An aspartate on a short helix, at the end of a run of acidic residues, marks this site on a pyridoxamine 5'-phosphate oxidase family protein from a Chloroflexota bacterium. Beside it lies a hydrophobic patch. The binder is an antibody Fv.

Target sequence: MTSPRAGRPHMPGYGIATGQEGILPWEWAQKRLENTRNYFVVSSRPDGRPHVMPVWALWLDGLLWFSTARTSTKARNLLANPQISVAVEHGDEAVILEGTAIVEEDHDVLEPVWAAYKAKYEWDVTGESMFFVTPRLVFAFIESSEQFAATATRWRFL

Starting design: VH: QVQLVQSGAEVKKPGSSVKVSCKASGGNTFLLTISWVRQAPGQGLEWMGGIVTISDKANYAQKFQGRVTITADESTSTAYMELSSLRSEDTAVYYCARRKLDTSSLALFYWGRGTLVTVSS VL: DIQMTQSPSTLSASVGDRVTITCRASEGGDSSFAWYQQKPGKAPKLLIYKASTLQSGVPSRFSGSRSGTEFTLTISSLQPDDFATYYCQQKRPGLYTFGGGTKVEIK

All structures and outcomes here are computed predictions, not experimental measurements. The prefixes H: and L: mark the binder's heavy and light chains, numbered sequentially rather than by an antibody scheme; target residues have no prefix.

## H:F30R

Does H:F30R strengthen or weaken the predicted complex? It strengthens it and is carried forward. In CDR-H1, phenylalanine rests against Met1 and Leu63. Arginine keeps the Leu63 contact and hydrogen bonds to the backbone of Asp61 and Gly62. Its long stem and polar tip probably suit a spot offering both a hydrophobic side chain and backbone carbonyls.

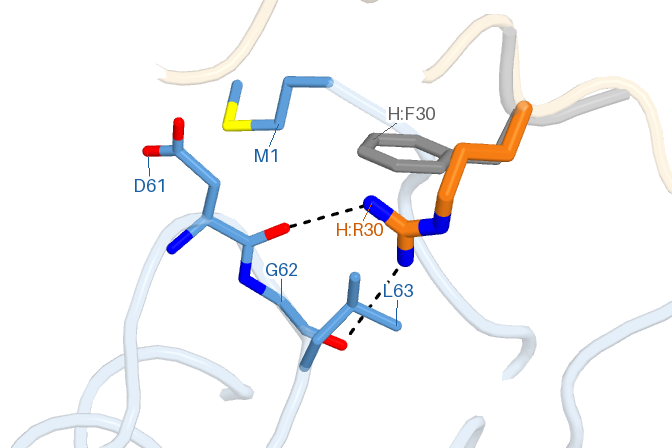
H:F30R near Met1, Asp61, Gly62 and Leu63, with the old side chain gray, the new one orange and target residues blue. In every panel, a dashed line is a polar contact in that particular model; the text goes by what most predictions agree on, which may be fewer bonds.

## H:L106D

Up, down, or flat: predicted binding after H:L106D? Up, making this the running best. The CDR-H3 leucine lies against Asp106, and aspartate stays there, bringing like charges together. H:Ser104 gains a hydrogen bond to the Val103 backbone, but the contacts do not clearly explain the improvement.

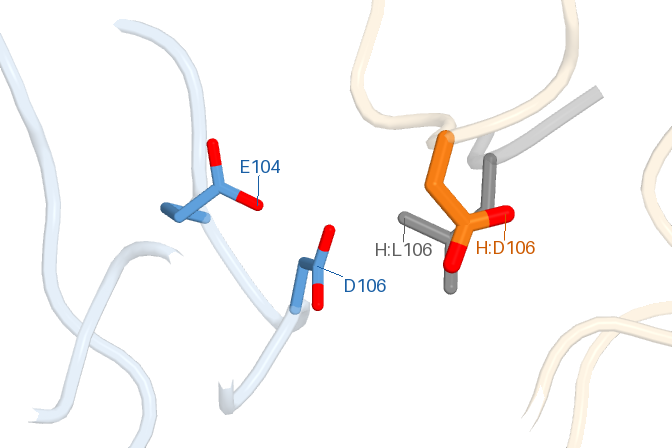
H:L106D beside Glu104 and Asp106.

## H:D102Y

In modelled binding, is H:D102Y an improvement or a regression over the running best? A large regression. The CDR-H3 aspartate only grazes Ile102, whereas tyrosine leans on Thr134. Elsewhere, H:Arg30 trades its Gly62 and Leu63 contacts for a salt bridge with Asp61, and H:Ile54 leaves Trp65. The bulky ring may shift neighbouring loops off the hydrophobic patch.

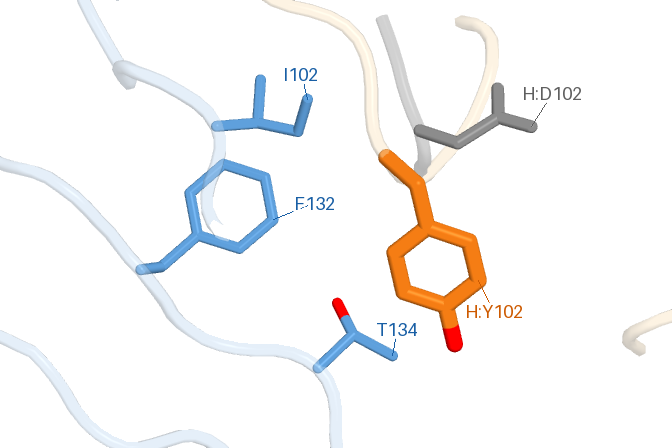
H:D102Y with Ile102, Phe132 and Thr134.

## L:G29L

What does L:G29L do to predicted affinity? It leaves it about unchanged, and glycine stays. Neither residue at this CDR-L1 position makes lasting contact with the target, so the added hydrophobic surface seems to go unused.

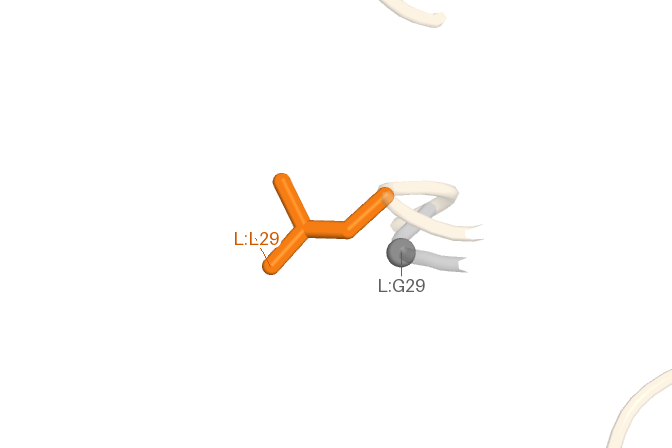
L:G29L, with no target residue near enough to draw.

## H:T53V

Does H:T53V strengthen or weaken the modelled complex? It weakens it. The CDR-H2 threonine brushes Asp61, while valine, similar in shape, has no stable target contact. The missing hydroxyl may help position the loop, though so faint a contact explains little.

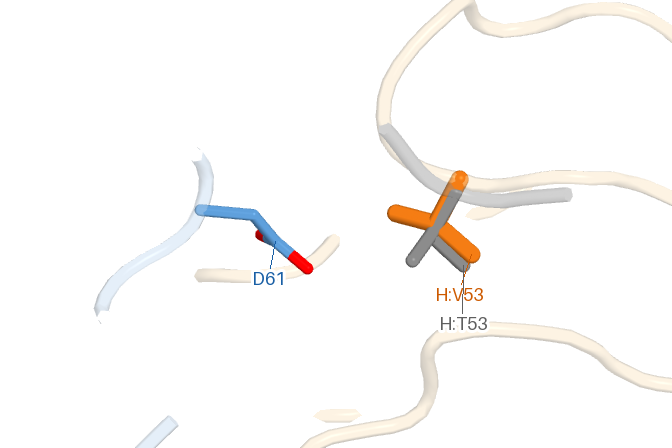
H:T53V near Asp61.

## H:R99W

Is expected binding up, down, or flat after H:R99W? Far down. The CDR-H3 arginine forms a salt bridge with Glu104, which a neutral, bulky indole cannot reproduce. That loss is a plausible cause, but the variant cannot be placed reliably on the target, so its contacts are unknown.

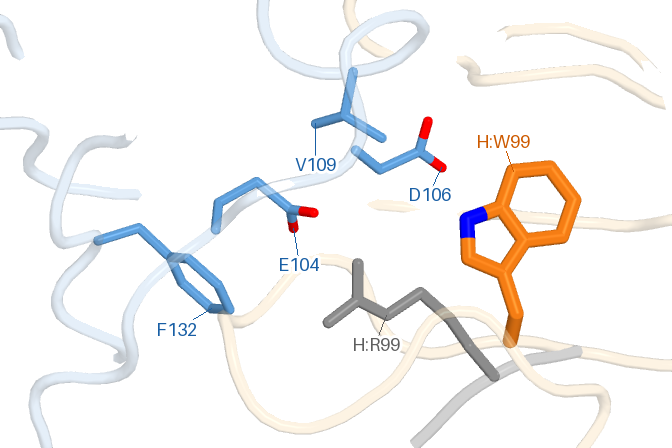
H:R99W laid onto the earlier design's pose, with Glu104, Asp106, Val109 and Phe132.

## H:I34V, H:K100D and L:R92E

For predicted binding, is the variant combining H:I34V, H:K100D and L:R92E an improvement or a regression? An improvement, and all three are carried forward. The heavy-chain positions, in CDR-H1 and CDR-H3, have no persistent target contact before or after, and the CDR-L3 position only skims Asp108 either way. H:Asp102 gains a hydrogen bond to Thr100, while H:Ile54 leaves Leu60. The effect may be indirect, and no single substitution can be credited.

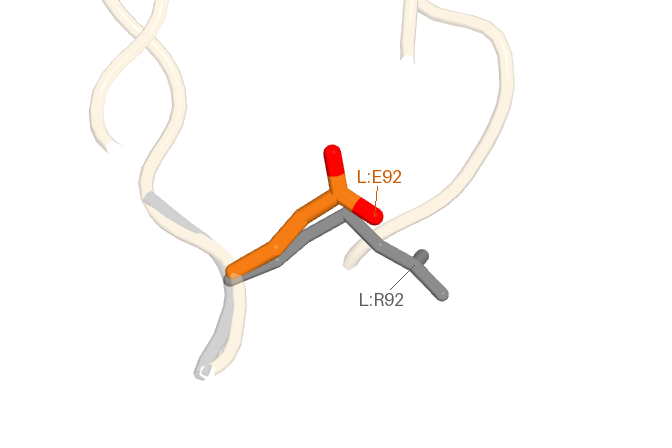
L:R92E, with no target residue close enough to show.

## H:S104W

What does H:S104W do to computed affinity? It lowers it sharply. The small CDR-H3 serine fits against Val103 and hydrogen bonds to its backbone. Tryptophan gives up that bond and spreads over Arg70, Val103 and Glu105. It touches more of the target, but its bulk probably suits this largely polar spot poorly.

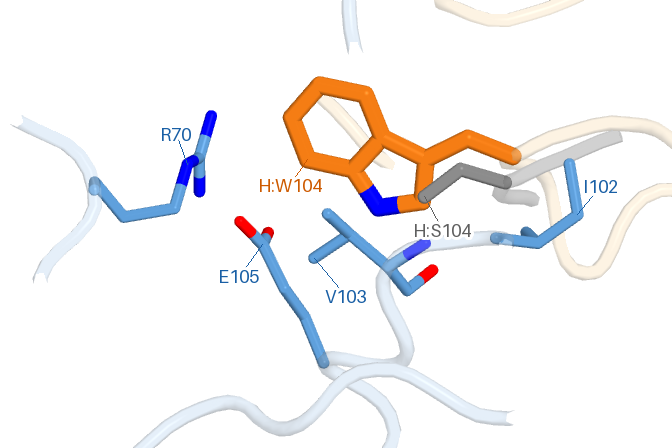
H:S104W among Arg70, Ile102, Val103 and Glu105.

## H:T29I

Does H:T29I strengthen or weaken the predicted complex? It does neither appreciably, and threonine stays. This CDR-H1 residue grazes Met1 and Thr2, and isoleucine grazes only Thr2. A new backbone hydrogen bond between H:Ser75 and Met1 brings no evident benefit, perhaps because chain ends tend to be mobile.

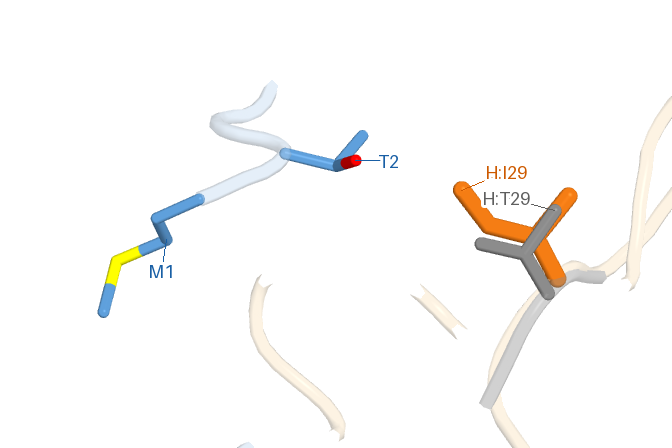
H:T29I beside Met1 and Thr2.

## H:D106L

Up, down, or flat: modelled binding after H:D106L? Up, so the original leucine returns to the running best. It removes a negative charge next to Asp106 and settles against Glu105 and Asp106, although the hydrogen bonds from H:Asp102 to Thr100 and H:Ser104 to Val103 disappear.

The opposite substitution helped earlier, so context seems to matter. With H:K100D and L:R92E now making the binder more negative, another carboxylate facing this acidic loop may cost more.

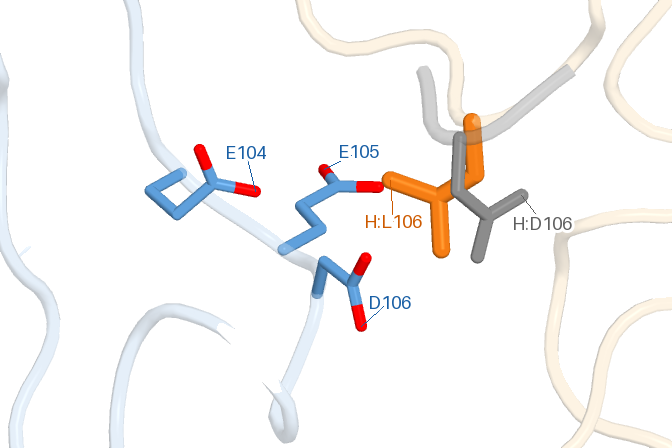
H:D106L with Glu104, Glu105 and Asp106.

## L:G94K

In predicted binding, is L:G94K an improvement or a regression over the running best? A large regression. The CDR-L3 glycine hydrogen bonds to Asp108 through its backbone. Lysine replaces that bond with salt bridges to Asp108 and Glu111, but Glu105 loses both its contact with H:Leu106 and its salt bridge with L:Lys50. Making room for a side chain may disturb the wider interface, outweighing the attractive charges.

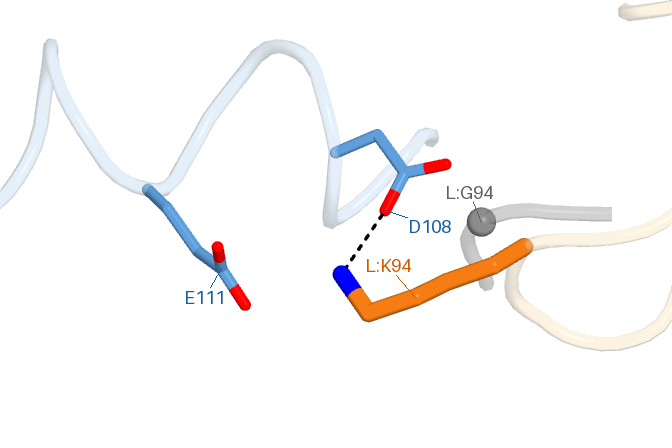
L:G94K with Asp108 and Glu111.

## H:N28L, H:R30E and L:G94Q

What do H:N28L, H:R30E and L:G94Q together do to expected affinity? They lower it greatly. In CDR-H1, leucine meets Thr134 more fully than asparagine does, while glutamate keeps the Leu63 contact but loses arginine's hydrogen bond to the Asp61 backbone, leaving acid against acid. In CDR-L3, glutamine bonds to Asp108 in place of glycine's backbone, and the same two Glu105 contacts vanish. Either disturbance could contribute; their effects cannot be separated.

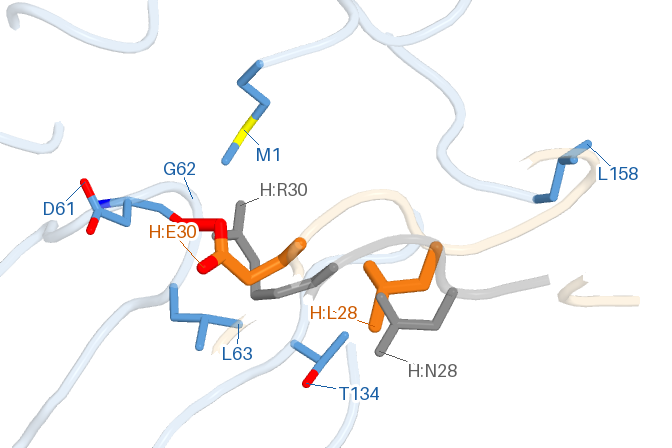
H:R30E and H:N28L with Met1, Asp61, Gly62, Leu63, Thr134 and Leu158.

## L:S31N

Does L:S31N strengthen or weaken the computed complex? It does neither to any clear degree, and serine stays. This CDR-L1 serine hydrogen bonds to Glu105 in the starting design but has no stable target contact in the running best. Asparagine finds none either.

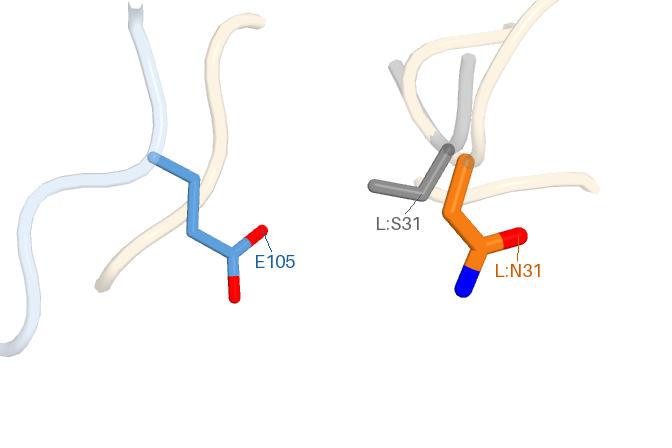
L:S31N near Glu105.

## L:K91D

Is predicted binding up, down, or flat after L:K91D? Steeply down. The CDR-L3 lysine forms salt bridges with both Asp106 and Asp108. Aspartate would likely turn that attraction into repulsion, although the variant yields no trustworthy bound arrangement to inspect.

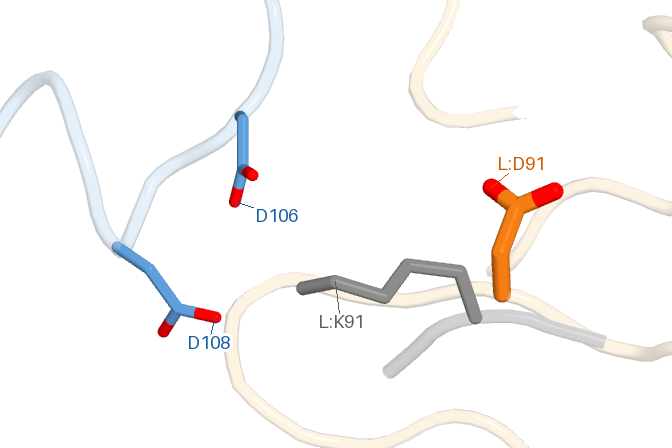
L:K91D laid onto the earlier design's pose, beside Asp106 and Asp108.

## H:L32F, H:L101F and L:G94M

In modelled binding, is the variant with H:L32F, H:L101F and L:G94M an improvement or a regression? A large regression. In CDR-H1, phenylalanine extends leucine's Val109 contact to Leu63, Trp65 and Phe132. The CDR-H3 residue only brushes Ile102 and Phe132 either way. Methionine preserves the CDR-L3 backbone bond to Asp108, yet H:Leu106 and L:Lys50 again lose Glu105. That loss accompanies each replacement of L:Gly94, which casts suspicion on the methionine without clearing the phenylalanines.

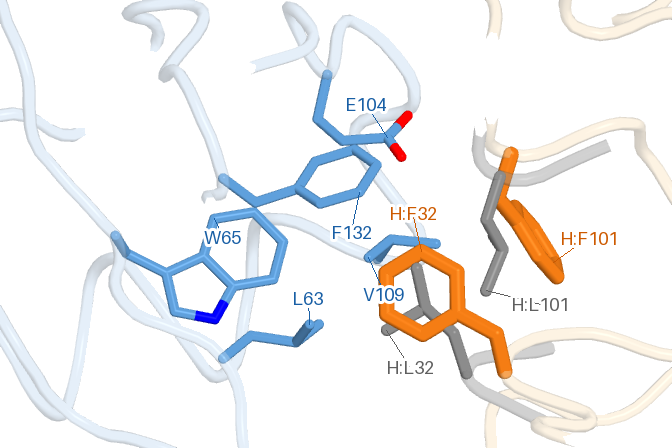
H:L32F and H:L101F with Leu63, Trp65, Glu104, Val109 and Phe132.

## H:R99H

What does H:R99H do to predicted affinity? It lowers it greatly. Histidine, shorter and mostly uncharged, loses the Glu104 salt bridge and scarcely reaches Asp106, while H:Leu106 slips off Glu105. New contacts, including a salt bridge from H:Lys57 to Glu111, do not compensate. As with tryptophan, this CDR-H3 position appears to miss arginine's reach and charge.

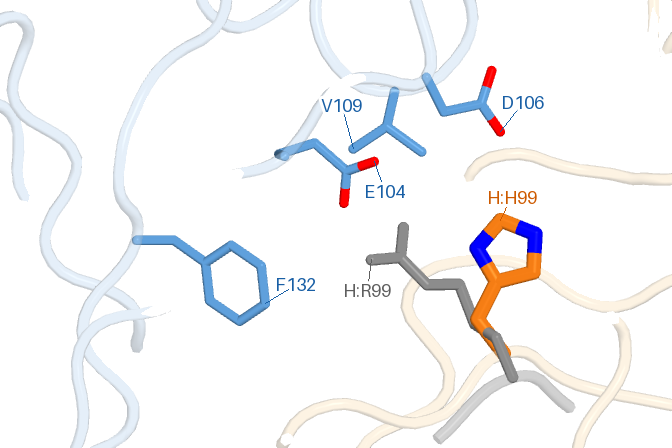
H:R99H with Glu104, Asp106, Val109 and Phe132.

## H:L106R

Does H:L106R strengthen or weaken the modelled complex? It weakens it. Leucine rests on Glu105 and Asp106; arginine keeps the Asp106 contact and forms a salt bridge with Glu105, while L:Lys50 loses its own. The new charge seems merely to displace an existing partner, and the restored bond from H:Ser104 to Val103 does not make up the difference.

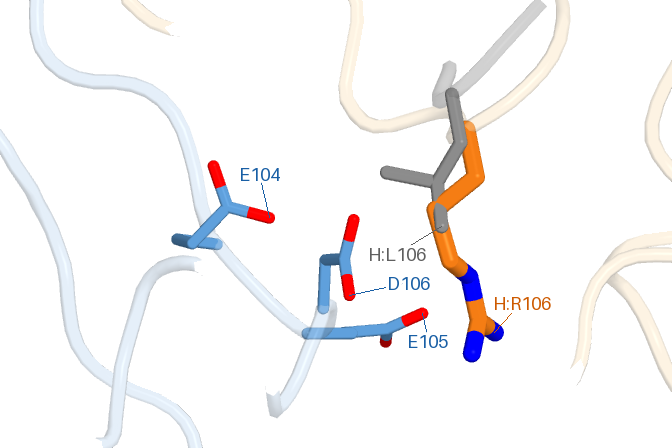
H:L106R with Glu104, Glu105 and Asp106.

## What the predictions favor

The best design is the variant produced by H:D106L, which differs from the start by H:F30R, H:I34V, H:K100D and L:R92E. It is predicted to bind far better than the starting design, with a confidently modelled interface.

Final sequence: VH: QVQLVQSGAEVKKPGSSVKVSCKASGGNTRLLTVSWVRQAPGQGLEWMGGIVTISDKANYAQKFQGRVTITADESTSTAYMELSSLRSEDTAVYYCARRDLDTSSLALFYWGRGTLVTVSS VL: DIQMTQSPSTLSASVGDRVTITCRASEGGDSSFAWYQQKPGKAPKLLIYKASTLQSGVPSRFSGSRSGTEFTLTISSLQPDDFATYYCQQKEPGLYTFGGGTKVEIK

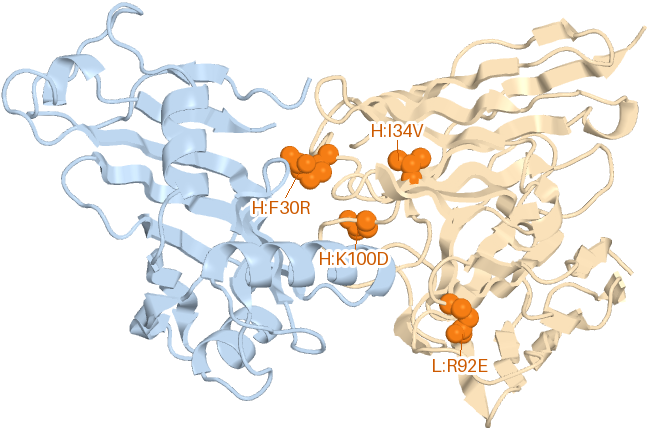
The final complex, with the target pale blue, the binder pale orange and side chains that differ from the start as orange spheres.

The predictions favor well-placed positive charges along the acidic stretch: H:Arg99 at Glu104, L:Lys91 at Asp106 and Asp108, and, on less direct evidence, L:Lys50 at Glu105. They also favor H:Arg30, which combines a backbone hydrogen bond at Asp61 with contact to Leu63.

Small residues are preferred at L:Gly94 and H:Ser104, and threonine over valine at H:Thr53. In the final background, H:Leu106 does better than either charged alternative. H:Leu32, H:Val52 and H:Ile54 cover the hydrophobic patch around Trp65, Val109 and Pro112, though none is tested alone.

The predictions argue against removing the charges at H:Arg99 and L:Lys91, putting large aromatics in place of H:Asp102 or H:Ser104, and adding salt bridges at the expense of existing ones.